# Shaping a nanobody against thioredoxin

A protein surface that mixes greasy side chains, charges and exposed backbone poses a chemical problem: a binder must cover the nonpolar parts while leaving the polar ones with suitable partners. Here that surface belongs to thioredoxin from Moheibacter. All structures and binding effects below are computed rather than measured.

Target sequence: MFVEIAEDNLQEVLNQNPKVLVQFGATWCGNCRLLKPKVKRLAEAYPEIQFIYVDAEKFPESRKLAEVNNLPTFAIFKDGKFVNQVVTSKEEHLKEITNEIAGL

Starting nanobody: QVQLQESGGGLVQAGGSLRLSCAASGYTDSIDIMGWYRQAPGKEREFVAAIYTDGETYYADSVKGRFTISRDNAKNTVYLQMNSLKPEDTAVYYCAAGRGDRIRPAYWGQGTQVTVSS

This is the structural model for those sequences.
């Protein structure tokens, strides 16, 4: 399932979902826009993973749950704990980190 | 340090056109995107359009089809052609520049007023 958060509440989402993949983005970030549809398609293929989009400009507390300096950043969480992240504009790297959380 | 100089704002009747310009000067090596934001009275500053140095463009939905962003790499200048203007487009327009992989622009102009009368 793919959800864009409307409140600065990512920690609550992480506490309620065993496997979470987060895309951090922003309006200024062109690659964030280009990758967002691809993340939505991955969410259909991995129903056991909760996919979340976070606007890192609007939601500073949710941004702090990972190390978000450059965009897009994809971060994975298992049982409420940070596992790994990658900064990438490449779909193949997105698929790699998705497979990582899927296999946990 | 980068300086951004806007020009081209003014008063125009609804349905009219304006062309904004923004020239960048200073240490421009780190800039790969230039663009425009706007802020109407009582509202937050909102994204309008951006262009990368390779020519790729992005537009807010509210202006798509009416506004065109372009650039002249030799002059480090971007242009915003604004057609079919509406009173809702009335705002201060800010030039913005920086890296596209950042959360927000690093550099801002001082803004130019665009007023669209009905």
């Amino acid at each position: 399932m793919f959800v864009e958060i409307a409140e600065d509440n990512l920690q609550e989402v992480l506490n309620q979902n065993p496997k979470v993949l987060v895309q951090f983005g922003a309006t200024w970030c062109g690659n964030c826009r280009l990758l967002k549809p691809k993340v939505k398609r991955l969410a259909e293929a991995y129903p056991e993973i909760q996919f979340i989009y976070v606007d890192a400009e609007k939601f500073p507390e949710s941004r702090k749950l990972a190390e978000v300096n450059n965009l897009p950043t994809f971060a994975i969480f298992k049982d409420g704990k940070f596992v790994n992240q990658v900064v990438t504009s490449k779909e193949e790297h997105l698929k790699e980190i998705t497979n990582e959380i899927a296999g946990l | 340090q980068v300086q951004l100089q806007e020009s081209g704002g003014g008063l125009v009747q609804a349905g009219g056109s304006l062309r904004l310009s923004c020239a960048a000067s200073g240490y421009t090596d780190s800039i790969d995107i230039m663009g425009w934001y706007r802020q109407a009275p009582g509202k937050e500053r909102e994204f309008v359009a951006a262009i990368y140095t390779d020519g790729e463009t992005y537009y807010a939905d509210s202006v798509k089809g009416r506004f065109t962003i372009s650039r002249d790499n030799a002059k480090n200048t971007v242009y915003l052609q604004m057609n079919s203007l509406k009173p809702e487009d009335t705002a201060v327009y800010y030039c913005a520049a920086g890296r596209g992989d950042r959360i927000r622009p690093a550099y801002w102009g001082q803004g130019t007023q665009v007023t669209v009368s009905s």

Numbering is sequential along each chain, not by an antibody scheme. Every change is in the binder, whose variable loops are CDR1, CDR2 and CDR3. Each mutant is made from the incumbent, the best design so far, and replaces it only by outperforming it.

## Ile33Val, Gly98Leu and Pro105Asn

What follows from trimming a CDR1 side chain while altering CDR3?

Result: The mutant greatly underperforms in silico. In the incumbent, Ile33 and Pro105 rest against target Trp28, and Gly98 grazes it. The mutant has no reliably modelled position, so its contacts are unknown.

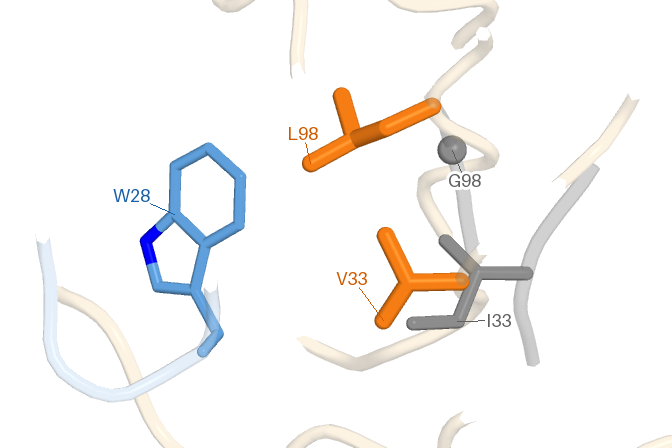
Gly98Leu and Ile33Val near target Trp28, with old side chains gray, new ones orange and target residues blue. Throughout, dashed lines are the polar contacts of just the one model drawn; the text counts only contacts that most of the models share.

## Gly98Ala and Pro105Gly

How does CDR3 respond to losing one glycine and gaining another?

Result: The pair is predicted to weaken binding sharply. Both original residues border target Trp28, and no dependable complex emerges without them. Removing the proline ring may cost both packing and loop rigidity.

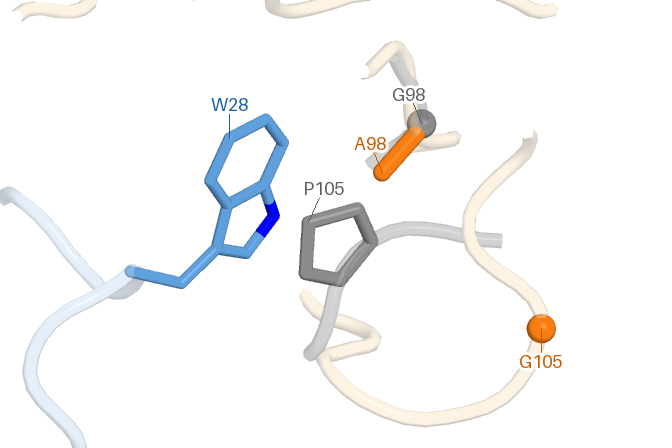
Pro105Gly and Gly98Ala near target Trp28, overlaid on the earlier pose.

## Ile33Lys and Pro105Leu

What do a CDR1 lysine and a CDR3 leucine bring?

Result: Together they are predicted to be very harmful, leaving the binder's placement uncertain. Both replace nonpolar partners of target Trp28. Burying lysine's charge could be costly, though leucine may share the blame.

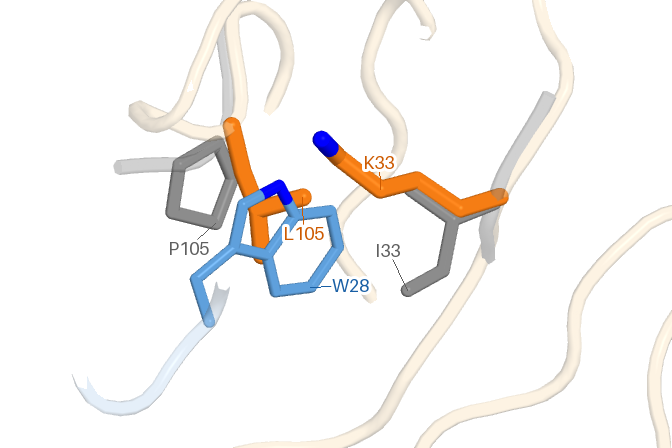
Ile33Lys and Pro105Leu beside target Trp28, superimposed on the earlier pose.

## Ala97Tyr, Gly100Tyr and Ile103Lys

How does CDR3 fare with two aromatic rings and a charge added?

Result: Predicted binding is far weaker, with no trustworthy arrangement. Ala97 and Gly100 originally just brush the target, whereas Ile103 lies against target Ala56, Glu57, Arg63 and Leu71. Lysine might be repelled by that arginine, and the tyrosines might crowd the interface.

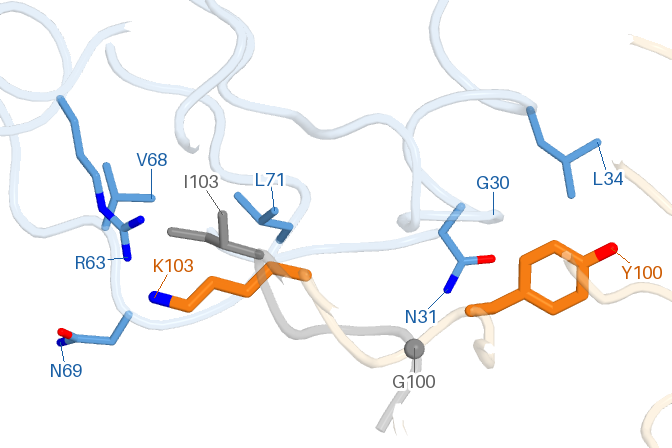
Ile103Lys and Gly100Tyr with target residues including Gly30, Arg63 and Leu71.

## Ala96Met

What does a longer side chain do at the base of CDR3?

Result: This change alone is predicted to weaken binding severely. Alanine's methyl group meets target Trp28, while the methionine mutant cannot be placed with confidence. There is probably too little room for it.

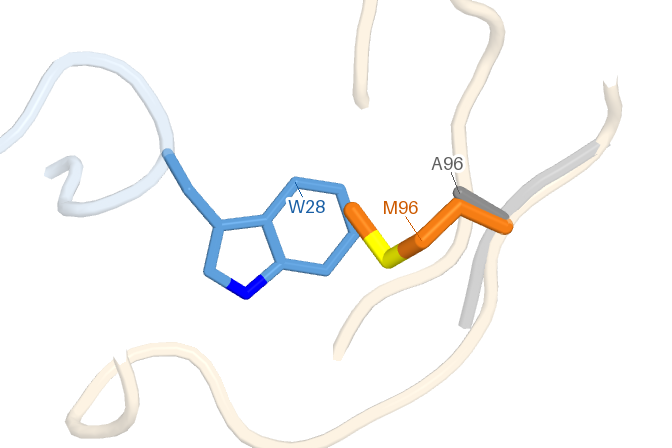
Ala96Met beside target Trp28, laid onto the earlier pose.

## Tyr58His, Gly100Ser and Ile103Val

Do modest size changes in CDR2 and CDR3 matter?

Result: The mutant underperforms in silico. Tyr58 lies against target Gly30 and Arg33; histidine keeps only the arginine, adding a hydrogen bond to it. Ser100, like glycine, makes glancing contact. Val103 no longer reaches target Arg63, and binder Phe47 loses target Arg33. Reduced packing may outweigh the new bond.

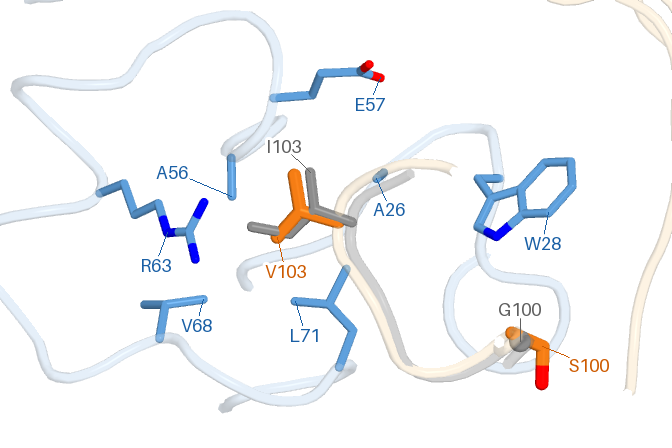
Ile103Val and Gly100Ser with target residues including Trp28, Glu57, Arg63 and Leu71.

## Gly98Asp and Pro105Val

What happens when CDR3 takes an acid and a branched side chain?

Result: A large loss of binding is predicted, and no convincing complex forms. Where glycine and proline adjoined target Trp28, aspartate may be poorly solvated, and valine cannot restrain the backbone as proline does.

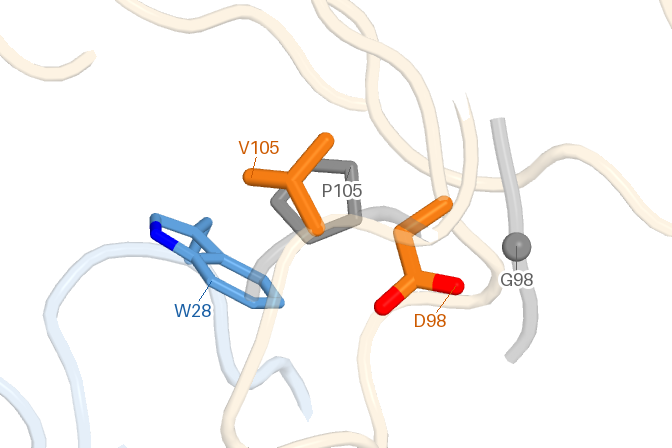
Pro105Val and Gly98Asp near target Trp28.

## Ile33Thr, Gly35Leu and Ala97Glu

How does redistributing polarity and bulk across CDR1 and CDR3 play out?

Result: In silico, the mutant falls far behind. Ile33 presses on target Trp28, with Gly35 and Ala97 at its fringe; their replacements cannot be located reliably. Extra polarity around the ring is one possible cause.

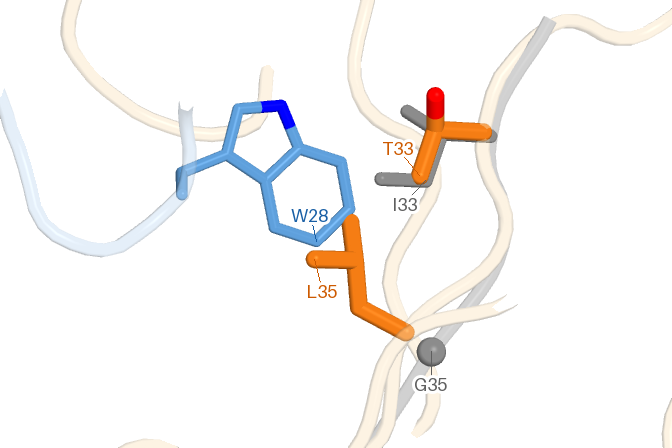
Ile33Thr and Gly35Leu near target Trp28, overlaid on the earlier pose.

## Gly35Ile, Arg104Gly and Pro105Val

What if CDR1 gains bulk while CDR3 gives up an arginine and its proline?

Result: The combination is predicted to be very harmful. It removes Arg104's salt bridge to target Glu57 and alters two neighbours of target Trp28. No credible binding geometry remains, and the effects cannot be separated.

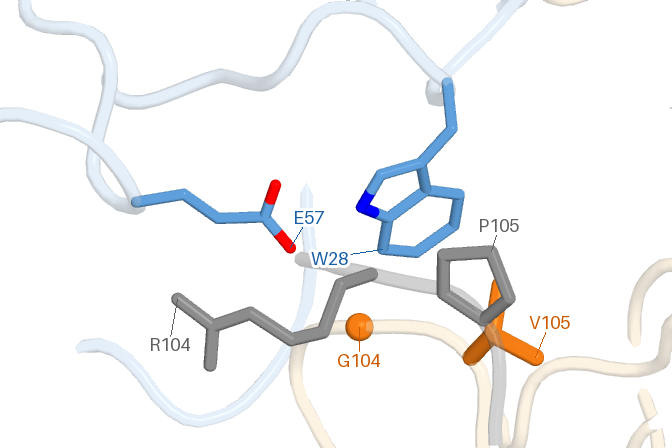
Arg104Gly and Pro105Val with target Trp28 and Glu57.

## Gly35Ser and Gly98Ser

What comes of turning a glycine into serine in both CDR1 and CDR3?

Result: These small changes are predicted to weaken binding greatly. Both glycines only skim target Trp28, and the mutant's placement is unresolved. Contacts explain little here; one glycine may permit a backbone shape that serine disfavors.

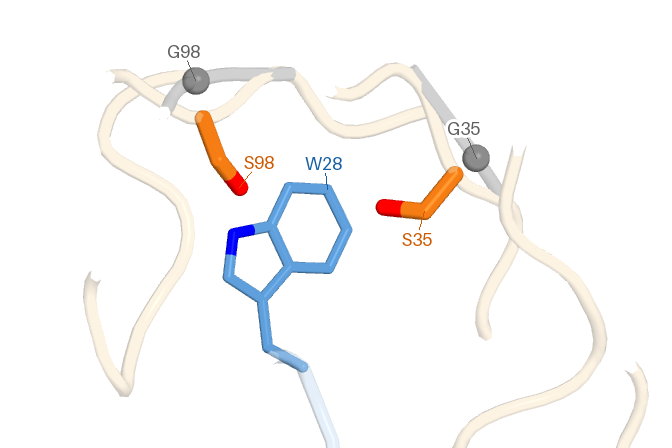
Gly35Ser and Gly98Ser beside target Trp28, superimposed on the earlier pose.

## Met34Ser and Glu56Asp

What is the effect of shorter side chains in CDR1 and CDR2?

Result: The mutant outperforms in silico and becomes the incumbent. Binder residue 34 grazes target Trp28 before and after, binder residue 56 makes no lasting contact, and Phe47 loses its packing against target Arg33. The contacts do not explain the gain.

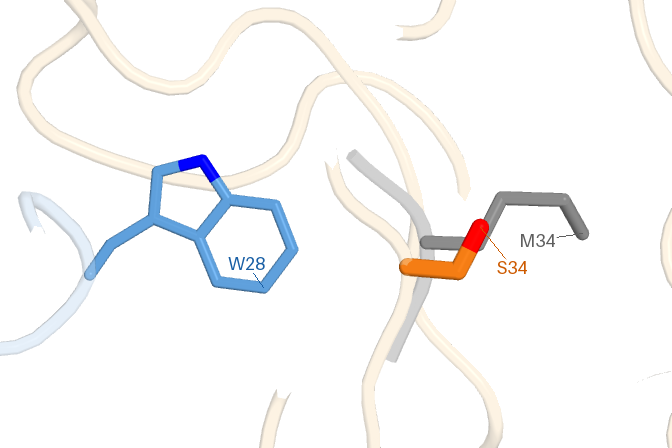
Met34Ser near target Trp28.

## Gly35Arg

How does a long, positively charged side chain fare in place of this CDR1 glycine?

Result: It is predicted to strengthen binding greatly and is carried forward. Arg35 lies against target Trp28, which glycine hardly reached. In the framework, Tyr37 shifts from that ring to hydrogen-bond with target Glu57, while Phe47 gains contact with the ring. Binder Tyr52 lets go of target Gly30.

Arginine's flat, cationic tip suits aromatic rings, which may explain the gain. Leucine, isoleucine and serine lack that tip, although they were tried here only alongside other changes.

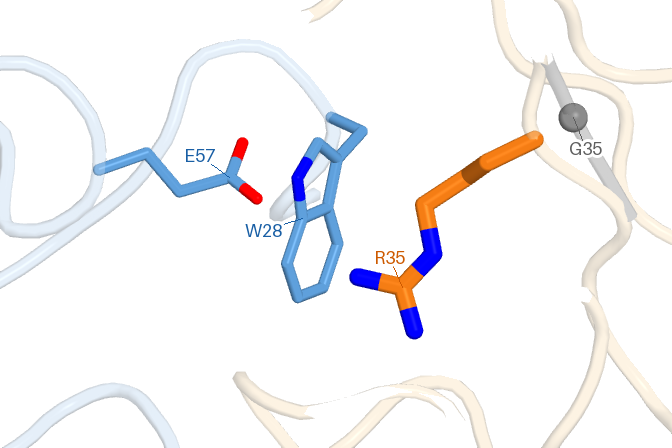
Gly35Arg with target Trp28 and Glu57, the old binder laid onto the new pose.

## Ser34Met and Ile103Leu

What follows from restoring the CDR1 methionine and moving a branch point in CDR3?

Result: The changes are predicted to be harmless but bring no advantage, so the incumbent stays. Neither residue at binder position 34 steadily touches the target. Leu103 keeps isoleucine's backbone hydrogen bond to target Asn69 and its packing on target Ala56, Glu57 and Leu71, while other packing moves from Asn69 to Arg63 and Val68. The trade appears even.

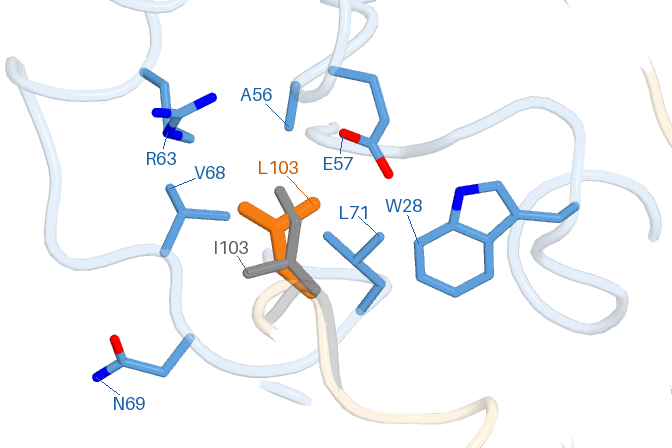
Ile103Leu with target residues including Ala56, Arg63, Val68 and Leu71.

## Thr53Trp, Asp101Gln and Ile103Leu

What does that leucine do alongside a CDR2 tryptophan and a CDR3 glutamine?

Result: Predicted binding is about the same, and nothing is kept. Trp53, like threonine, makes no stable contact. Gln101 loses aspartate's hydrogen bonds to target Asn70 but retains backbone pairing with target Leu71, while Leu103 occupies much the same patch as isoleucine.

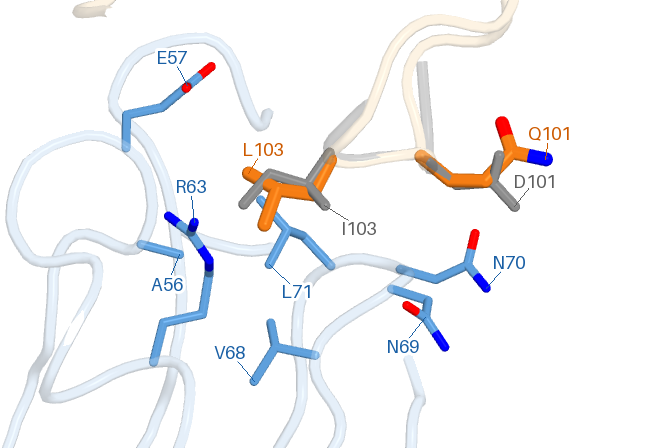
Ile103Leu and Asp101Gln with target residues including Arg63, Asn69, Asn70 and Leu71.

## Asp101Gln, Ile103Leu and Arg104Leu

What if the same CDR3 pair comes with a leucine replacing the adjacent arginine?

Result: This set is predicted to be helpful, and all three changes are kept. Gln101 rests against target Asn70 instead of hydrogen-bonding to it, and Leu103 reaches target Arg63. In the outgoing incumbent, Arg104 lacks its original salt bridge and sits near that same arginine; Leu104 has no steady contact. Since the other two changes appeared in a neutral mutant, relief of charge repulsion is plausible, though Arg104Leu is not tested alone.

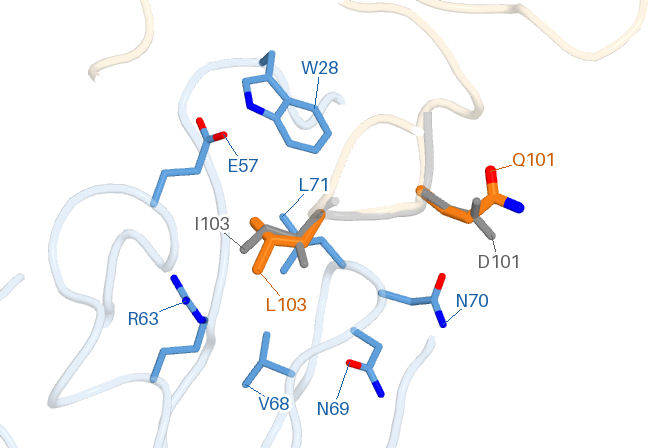
Ile103Leu and Asp101Gln with target residues including Glu57, Arg63, Asn70 and Leu71.

## Ile33Phe

How does an aromatic ring compare with a branched side chain in CDR1?

Result: The mutant underperforms badly in silico and is discarded. Ile33 sits against target Trp28, but Phe33 makes no lasting contact. Binder Tyr52 trades its hydrogen bond to that tryptophan's backbone for packing, and Leu103 loses target Leu71. The larger ring probably fits poorly and shifts the interface.

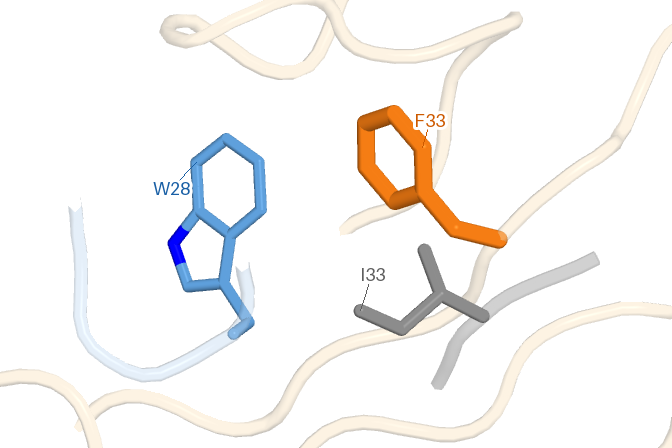
Ile33Phe near target Trp28.

## What this target wants

The best design carries Met34Ser, Gly35Arg, Glu56Asp, Asp101Gln, Ile103Leu and Arg104Leu. It far outperforms the start in silico, with a confidently modelled interface.

Final nanobody: QVQLQESGGGLVQAGGSLRLSCAASGYTDSIDISRWYRQAPGKEREFVAAIYTDGDTYYADSVKGRFTISRDNAKNTVYLQMNSLKPEDTAVYYCAAGRGQRLLPAYWGQGTQVTVSS

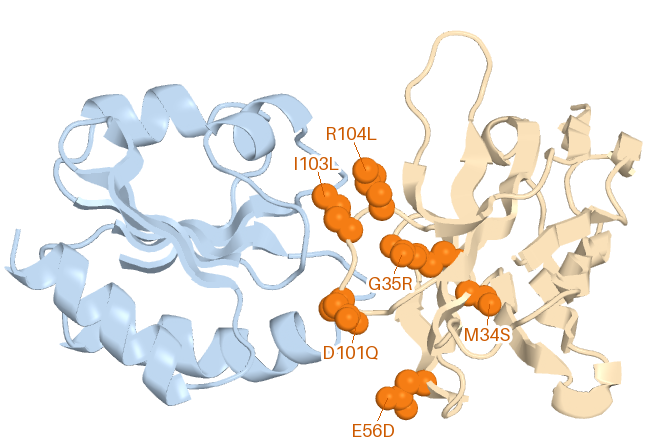
The whole final complex, with the target pale blue, the binder pale orange and changed side chains as orange spheres.

The predictions favor surrounding target Trp28 with the binder's aliphatic Ile33, cationic Arg35 and aromatic Phe47 and Tyr58. Binder Tyr52 and Tyr37 add hydrogen bonds to that tryptophan's backbone and to target Glu57, respectively. In CDR3, they favor backbone pairing from positions 101 and 103 to target Leu71 and Asn69, leucine or isoleucine at 103 and, tentatively, an uncharged residue at 104.

They disfavor phenylalanine at binder position 33 and methionine at 96. Gly98 and Pro105 also look worth preserving: every mutant altering either is predicted to bind far more weakly, although neither is changed alone.